Editing an antibody Fv against a Spirosoma DUF4890 domain-containing protein

The target, a DUF4890 domain-containing protein from Spirosoma or possibly one domain of it (residues unprefixed): MGRHRGMQPYQAADPTTRAQRMTDQMAKQLSLDEATSKKVYDLTLARAQKVDAIQKGTDDNKAKNQALKANADEFKSKLKGILTPDQFTKFESMRGRMGRGRGNSGPDGDKDSKDQK

The starting Fv (heavy-chain residues marked H:, light-chain residues L:, each chain numbered sequentially): VH: EVQLQESGPSLVKPSQTLSLTCSVTGDSVTSGFWSWIRKFPGNKLEYMGYIDYSGLTYYHPSLKSRISITRDTSKNQYYLQLNSVTTEDTATYYCASLFKGVWGAGTTVTVSS VL: DIVLTQSPATLSVTPGDSVSLSCRASQSVGNYLHWYQQKSHESPRLLIKYATTLMSGIPSRFSGSGSGTDFTLSINSVETEDFGMYFCQQDNSSPATFGGGTKLEIK

A model of the two together, with the target as the first chain:
């Protein structure tokens, strides 16, 4: 049974580190210049901070999942305003591949769909 | 806390190469973007270029034939070389992280015979 | 490159005066305009990011306003420690560019 599960309820790296790592990855994959990378960094940092606030909150899991989805949608919407259309299309293609490789077998998708119907 | 410190010669002769070092503490040169900026007499600032997280560089077109920015990840340092200097290259040189708005104290370089 | 034009070049004031420093961009930079203070022999100090956001540790007598092409840094009741150079910087587009600066000096 996984290492330290249940004993460390939240182990995310600090949001500044997470934001910089994601920004560097996006800058590499999308060939971003410094100015665009800074805009992406600030947006990614704001998203990461919101994730931490949602996860530490007292809402139930369904409410948290809805808030996390709304946060992700807001990030994507703002990112579309920062990137060129070609860069945004490439970003979307990368997201699909990365999500599949992570194996997020979707109890969150099933949960929301089932209960909302 | 991120800190940057420039070091190098204060006097360089015309036609020589200016070489400066930026020592970085509190962050890694393999993460983000790391810039060189200079301030001329009269307080005009000029963005010179950067080296990024992967070691790729970007140079202002006005300097592209003369500038080189490199790094040593084991020392957590990055470097400026400016070739074929003239008296017009006399300036205070800064290393900076514009992402965080943090600059070194600057090092003044005079180009004179 | 985006040209930033600061005015006035020099501003001579008495402590206690309130002042405004102008930065005009040659094209829109949205809110990607930042203000620095630089005192003699010191590194530049970021005062305000994104036109209006005061950095932690900066006195509340400093404020920023504007968007697009016209920006203002205001100092309400200048103190003796405020004398020095002030410059604006944009990074809406690469490369980052800087204004020519305003020297704030004692009258």
């Amino acid at each position: 049974m996984g290492r330290h599960r249940g004993m460390q309820p939240y182990q995310a790296a600090d949001p500044t580190t997470r934001a910089q790592r994601m920004t560097d990855q996006m800058a590499k994959q999308l060939s971003l210049d410094e100015a665009t990378s800074k805009k992406v960094y600030d947006l990614t940092l704001a998203r990461a901070q919101k994730v931490d606030a949602i996860q530490k909150g007292t809402d139930d899991n369904k409410a948290k999942n809805q808030a996390l989805k709304a946060n992700a949608d807001e990030f994507k919407s703002k990112l579309k305003g920062i990137l060129t259309p070609d860069q945004f299309t490439k970003f979307e293609s990368m997201r699909g591949r990365m999500g599949r490789g992570r194996g997020n077998s979707g109890p969150d998708g099933d949960k929301d769909s089932k209960d909302q119907k | 806390e991120v800190q940057l410190q420039e070091s190098g010669p204060s006097l360089v002769k015309p036609s020589q190469t200016l070489s400066l070092t930026c020592s970085v503490t509190g962050d890694s040169v393999t993460s983000g973007f790391w810039s060189w900026i200079r301030k001329f007499p009269g307080n005009k600032l000029e963005y010179m270029g950067y080296i990024d997280y992967s070691g790729l560089t970007y140079y202002h077109p006005s300097l592209k034939s003369r500038i080189s920015i490199t790094r040593d990840t084991s020392k957590n340092q990055y470097y400026l070389q400016l070739n074929s200097v003239t008296t017009e290259d006399t300036a205070t040189y800064y290393c900076a992280s514009l992402f965080k708005g943090v600059w070194g104290a600057g090092t003044t370089v005079t180009v004179s015979s | 490159d985006i040209v930033l034009t600061q005015s006035p070049a020099t501003l001579s004031v008495t402590p206690g005066d309130s002042v405004s420093l102008s930065c005009r961009a040659s094209q829109s930079v949205g809110n990607y305009l930042h203000w620095y203070q630089q005192k003699s022999h010191e590194s530049p100090r970021l005062l305000i990011k994104y036109a209006t956001t005061l950095m932690s540790g900066i006195p509340s007598r400093f404020s920023g306003s504007g968007s697009g092409t016209d920006f203002t840094l205001s100092i309400n009741s200048v103190e003796t420690e405020d004398f020095g150079m002030y410059f604006c910087q944009q990074d809406n587009s690469s490369p980052a560019t800087f204004g020519g600066g305003t020297k704030l000096e004692i009258k």

All structures and binding effects here come from computation, not measurement.

Round 1. H:F99S/L:S94Y reduced predicted binding. In CDR-H3, H:F99 had rested against S37, K38 and Y41, whereas serine only hydrogen-bonded to K38. In CDR-L3, tyrosine traded a hydrogen bond to the A35 backbone for contact with E34, A35 and K38. The pose shifted, and H:S31 and H:G32 lost their bonds to D24. Either edit could be responsible, and the starting design remained the incumbent.

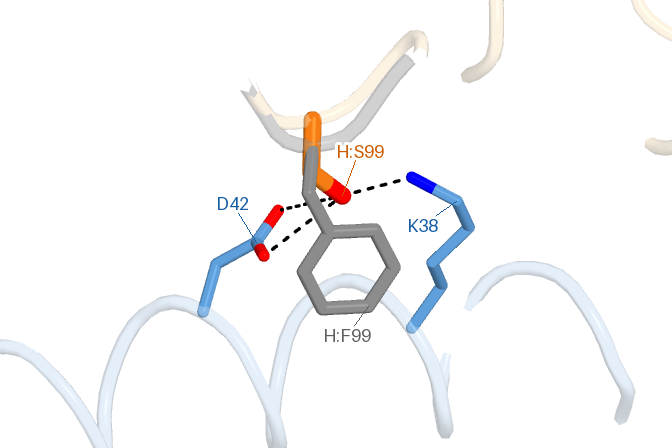
H:F99S near K38 and D42, with the old binder laid onto the new pose, the old side chain gray, the new one orange and target residues blue. Dashes in these pictures mark polar contacts in a single prediction; the text counts only contacts that most of the models share.

Round 2. H:F99M improved predicted binding and became the incumbent. Methionine kept the contacts with S37, K38 and Y41. H:K100 now touched Y41 and L:K49 formed a salt bridge with D42, although L:N92 lost its hydrogen bonding to K39. A flexible hydrophobic chain may fit this helical surface better than a rigid ring.

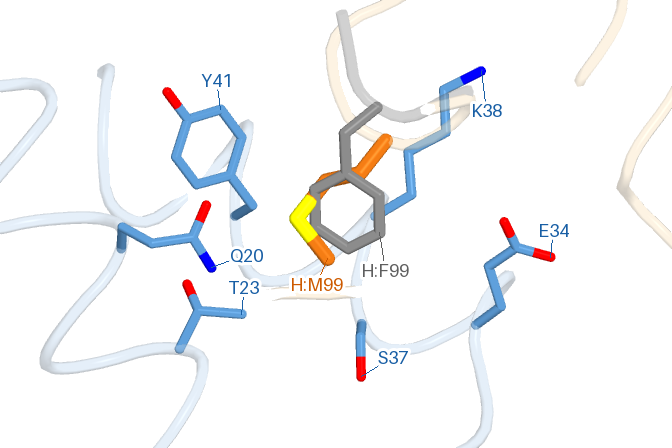
H:F99M with target residues Q20, T23, E34, S37, K38 and Y41.

Round 3. L:D91A left predicted binding essentially unchanged and was not kept. This CDR-L3 aspartate had touched A35 and formed a salt bridge with K38, while alanine merely grazed A35 and K39. New hydrogen bonds, from H:M99 to K38, L:N92 to K39 and L:S94 to A35, may have compensated.

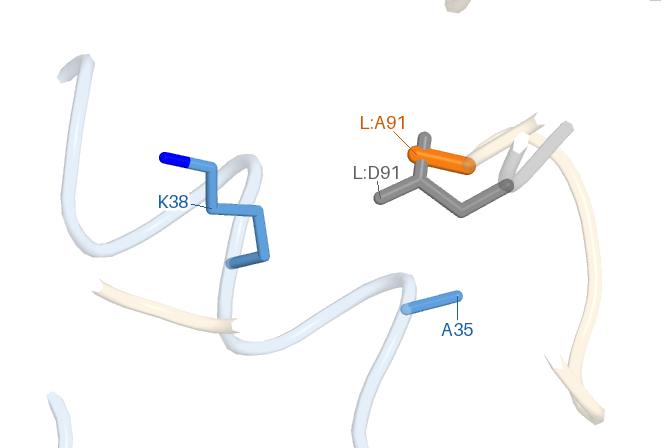
L:D91A beside A35 and K38.

Round 4. H:K100N/L:V29I brought a large predicted loss and was discarded. The CDR-H3 lysine had hydrogen-bonded to Q20 and lain against Y41, but the shorter asparagine only brushed Y41. Neither residue at L:29 made lasting target contact. Lost reach at H:100 is the likelier cause, though an indirect effect on CDR-L1 cannot be excluded.

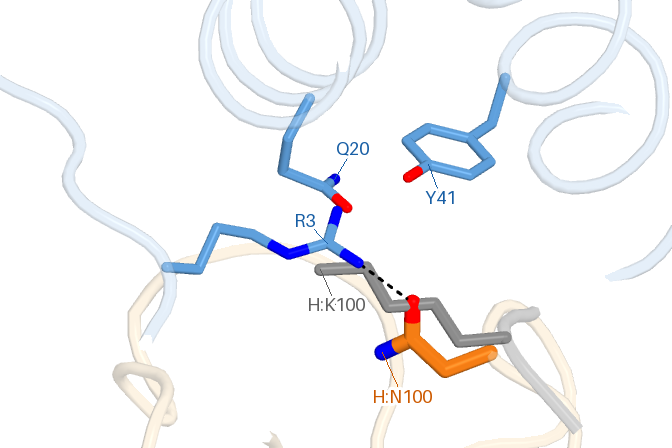
H:K100N with R3, Q20 and Y41.

Round 5. With L:D91Y, predicted binding stayed about level, so the incumbent stood. Tyrosine gave up the K38 salt bridge, hydrogen-bonded to E34 and lay against E34 and A35, while H:Y47 lost its packing against E34. The new contacts apparently did no more than replace the old.

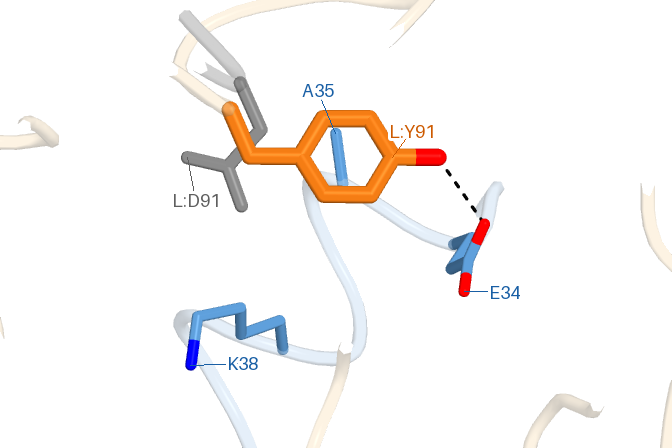
L:D91Y among E34, A35 and K38.

Round 6. H:Y53W was expected to hurt binding and was dropped. The CDR-H2 tyrosine had contacted D24, A27 and K28 and hydrogen-bonded to the K28 backbone. Tryptophan retained only the packing against A27 and K28, suggesting that the larger ring, with no hydroxyl, fitted less well.

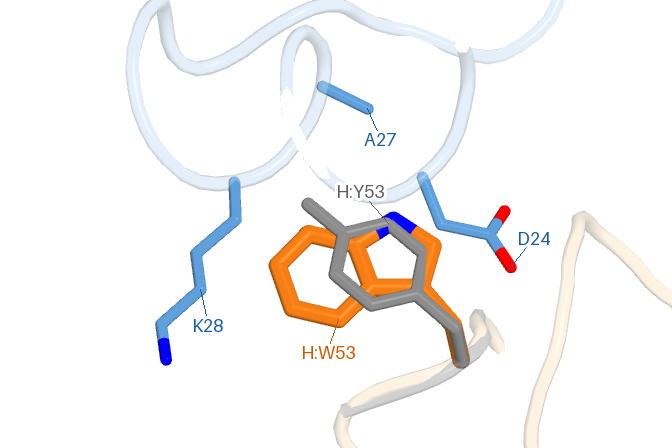
H:Y53W next to D24, A27 and K28.

Round 7. H:F33R sharply reduced predicted binding and was rejected. The CDR-H1 phenylalanine had sat against D33, E34 and S37, and the variant could not be placed reliably on the target. Arginine might seem suited to acidic neighbors, but this spot probably depends on the ring's shape and nonpolar surface.

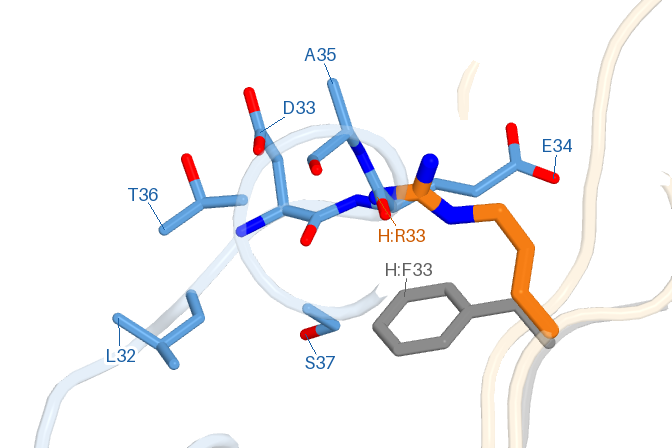
H:F33R laid onto the earlier design's pose, with target residues L32, D33, E34, A35, T36 and S37.

Round 8. For H:L98K the predicted loss was large, and the incumbent stayed. This CDR-H3 leucine had been in contact with E34, and lysine yielded no trustworthy model of the complex. A charge here may cost more in lost hydration than it could recover by pairing with the glutamate.

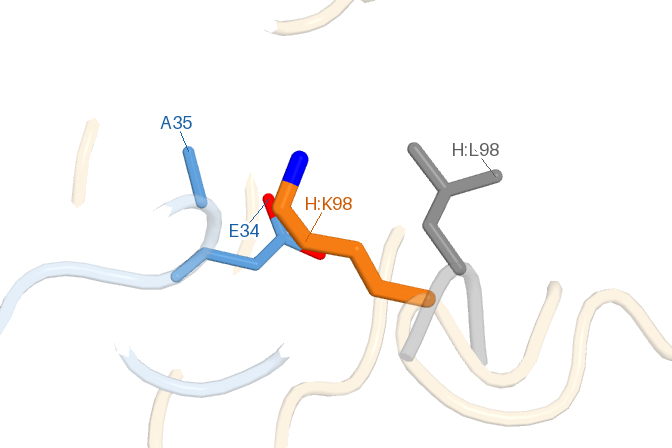
H:L98K laid onto the earlier design's pose, near E34 and A35.

Round 9. H:Y53Q/H:G101D gave a predicted gain, and both edits entered the incumbent. Glutamine kept only the contact with D24. In CDR-H3, where glycine had made no lasting contact, aspartate lightly touched K38, a plausible charge partner. L:N92 regained its backbone bond to K39, and L:S94 touched D33 and bonded to the A35 backbone, while H:K100 left Y41. The credit cannot be divided between the edits.

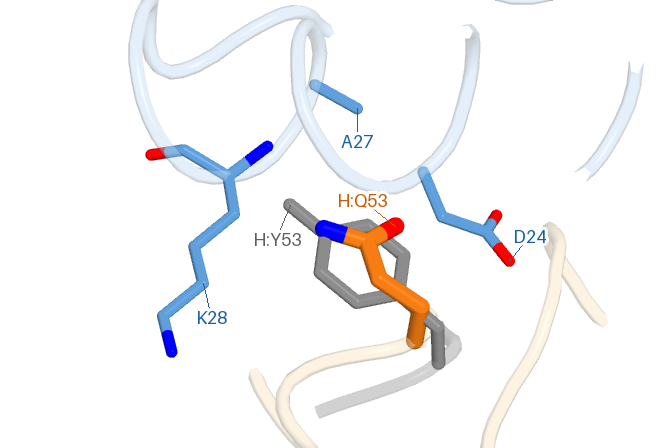
H:Y53Q beside D24, A27 and K28.

Round 10. H:S35G was expected to hurt binding badly and was not carried forward. The CDR-H1 serine had hydrogen-bonded to E34, which glycine did not engage. H:Y47 also lost its packing against E34, and L:S94 its contacts with D33 and A35. The small hydroxyl seems to help anchor the glutamate.

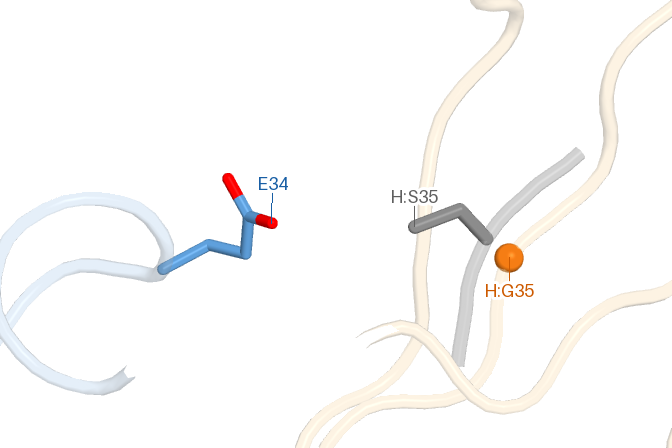
H:S35G and target residue E34.

Round 11. Predicted binding fell with L:S93T/L:S94D, and the pair was set aside. Threonine lost a faint contact with A35. Aspartate still touched D33, but gave up the bond to the A35 backbone and put negative charge near D33 and E34. Repulsion is a reasonable explanation, although neither edit was tried alone.

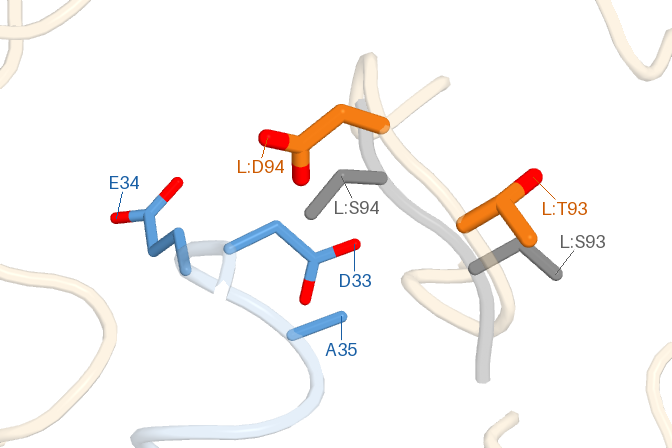
L:S94D and L:S93T with D33, E34 and A35.

Round 12. L:Y32F reduced predicted binding, leaving the incumbent in place. Both CDR-L1 rings lay against K39, so the direct contact does not explain the loss. However, L:N92 lost its bond to K39 and L:S94 its contacts with D33 and A35, hinting that the hydroxyl helps position CDR-L3.

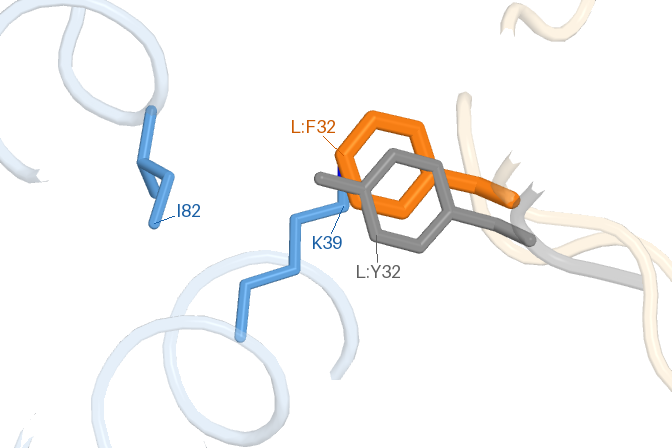
L:Y32F with K39 and I82.

Round 13. A large predicted loss followed L:Y50I/L:S94G, which was discarded. The CDR-L2 tyrosine had both touched and hydrogen-bonded to D42, and the serine had engaged D33 and the A35 backbone. Both edits removed a hydroxyl, but with no dependable pose for the variant, their shares are unknown.

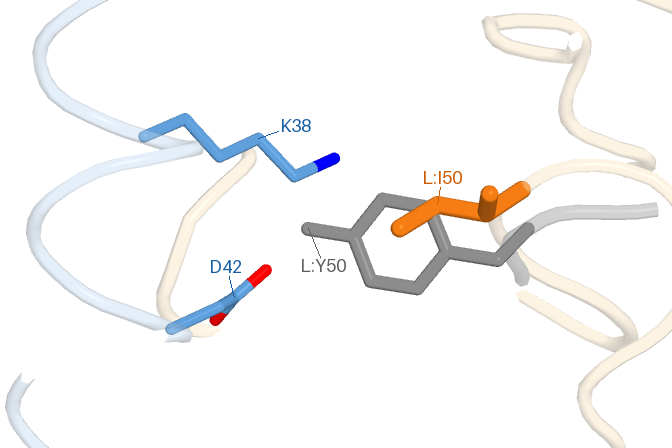
L:Y50I laid onto the earlier design's pose, near K38 and D42.

Round 14. L:D91S made no appreciable difference to predicted binding and was not adopted. Serine replaced the K38 salt bridge with simple contact, and H:M99 lost its packing against that lysine. As with alanine and tyrosine, the charge at L:91 appeared dispensable.

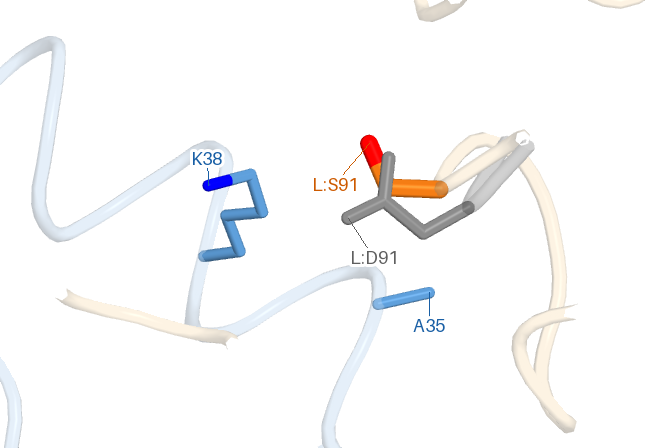
L:D91S near A35 and K38.

Round 15. H:Y50N/H:Q53W greatly reduced predicted binding and was rejected. These CDR-H2 residues had contacted E34 and D24, respectively, and the variant's placement was uncertain. Tryptophan at H:53 had already been unfavorable, and removing the ring beside E34 may have added to the damage.

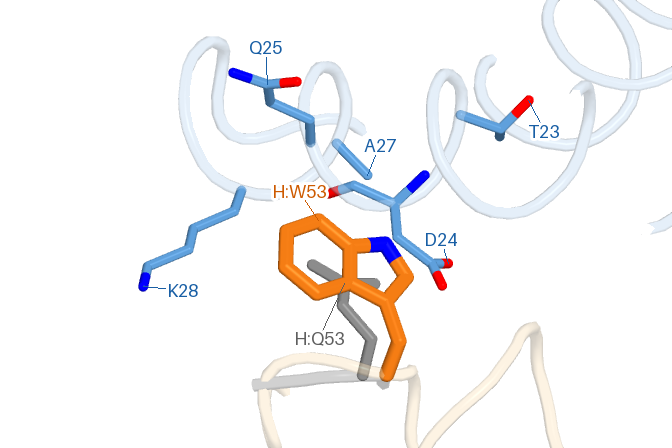
H:Q53W laid onto the earlier design's pose, with T23, D24, Q25, A27 and K28.

Round 16. H:Q53R produced a large predicted loss, so glutamine stayed. Arginine kept the D24 contact and added a hydrogen bond to its backbone, so the contacts do not account for the result. Possibly its length, or a positive charge near K28, was unfavorable.

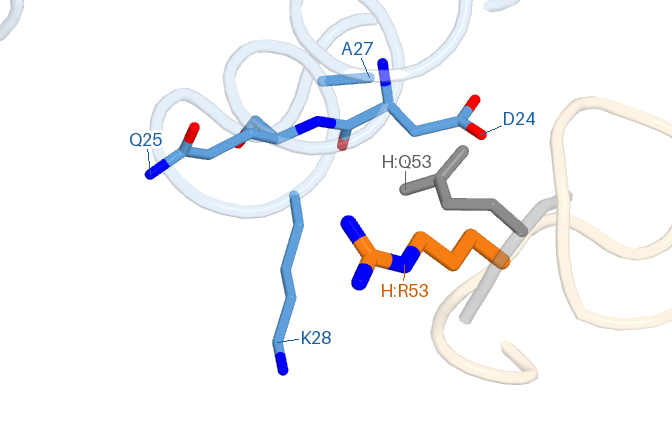
H:Q53R with D24, Q25, A27 and K28.

Round 17. L:D91G improved predicted binding and became the incumbent. Glycine gave up the K38 salt bridge and only skimmed A35 and K39. H:S31 gained a hydrogen bond to Q20 and H:L98 contact with E34, though L:K49 came near the like-charged K38. In this model H:D101 formed a salt bridge with K38. Since alanine, tyrosine and serine had been neutral, the gain probably reflects the room or backbone freedom of glycine rather than charge removal alone.

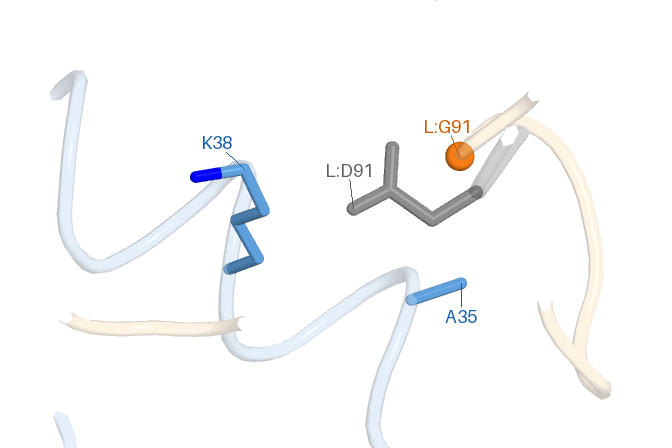
L:D91G beside A35 and K38.

The best design overall carried H:Y53Q/H:F99M/H:G101D/L:D91G. Its interface was confidently modelled, and its predicted binding was much improved over the start.

Its sequence: VH: EVQLQESGPSLVKPSQTLSLTCSVTGDSVTSGFWSWIRKFPGNKLEYMGYIDQSGLTYYHPSLKSRISITRDTSKNQYYLQLNSVTTEDTATYYCASLMKDVWGAGTTVTVSS VL: DIVLTQSPATLSVTPGDSVSLSCRASQSVGNYLHWYQQKSHESPRLLIKYATTLMSGIPSRFSGSGSGTDFTLSINSVETEDFGMYFCQQGNSSPATFGGGTKLEIK

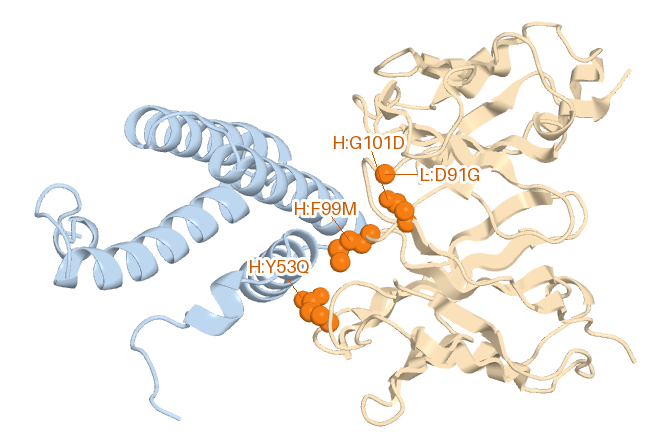
The whole final complex, with the target pale blue, the binder pale orange and side chains that differ from the start as orange spheres.

Against this target, the predictions favor surrounding E34 with uncharged side chains: the ring of H:F33, the hydroxyl of H:S35 and the hydrophobic H:L98, with H:Y47 and H:Y50 alongside. Across S37, K38 and Y41, they favor flexible, hydrophobic methionine at H:99. Glycine is preferred at L:91, where no salt bridge to K38 is needed. Aspartate at H:101 and glutamine at H:53 are supported as a pair.

Around this center, the models favor keeping L:Y32 against K39 and, on less direct evidence, the long H:K100 reaching Q20, L:Y50 bonding to D42 and a small, neutral hydroxyl at L:94 for the A35 backbone. H:S31 and H:G32 hold D24 and L:K49 pairs with D42, though none of them was varied.

The predictions argue against arginine at H:33 or lysine at H:98 despite the acidic neighbors, against tryptophan or arginine at H:53, against stripping the hydroxyl from H:S35 or L:Y32, and probably against negative charge at L:94 beside D33 and E34.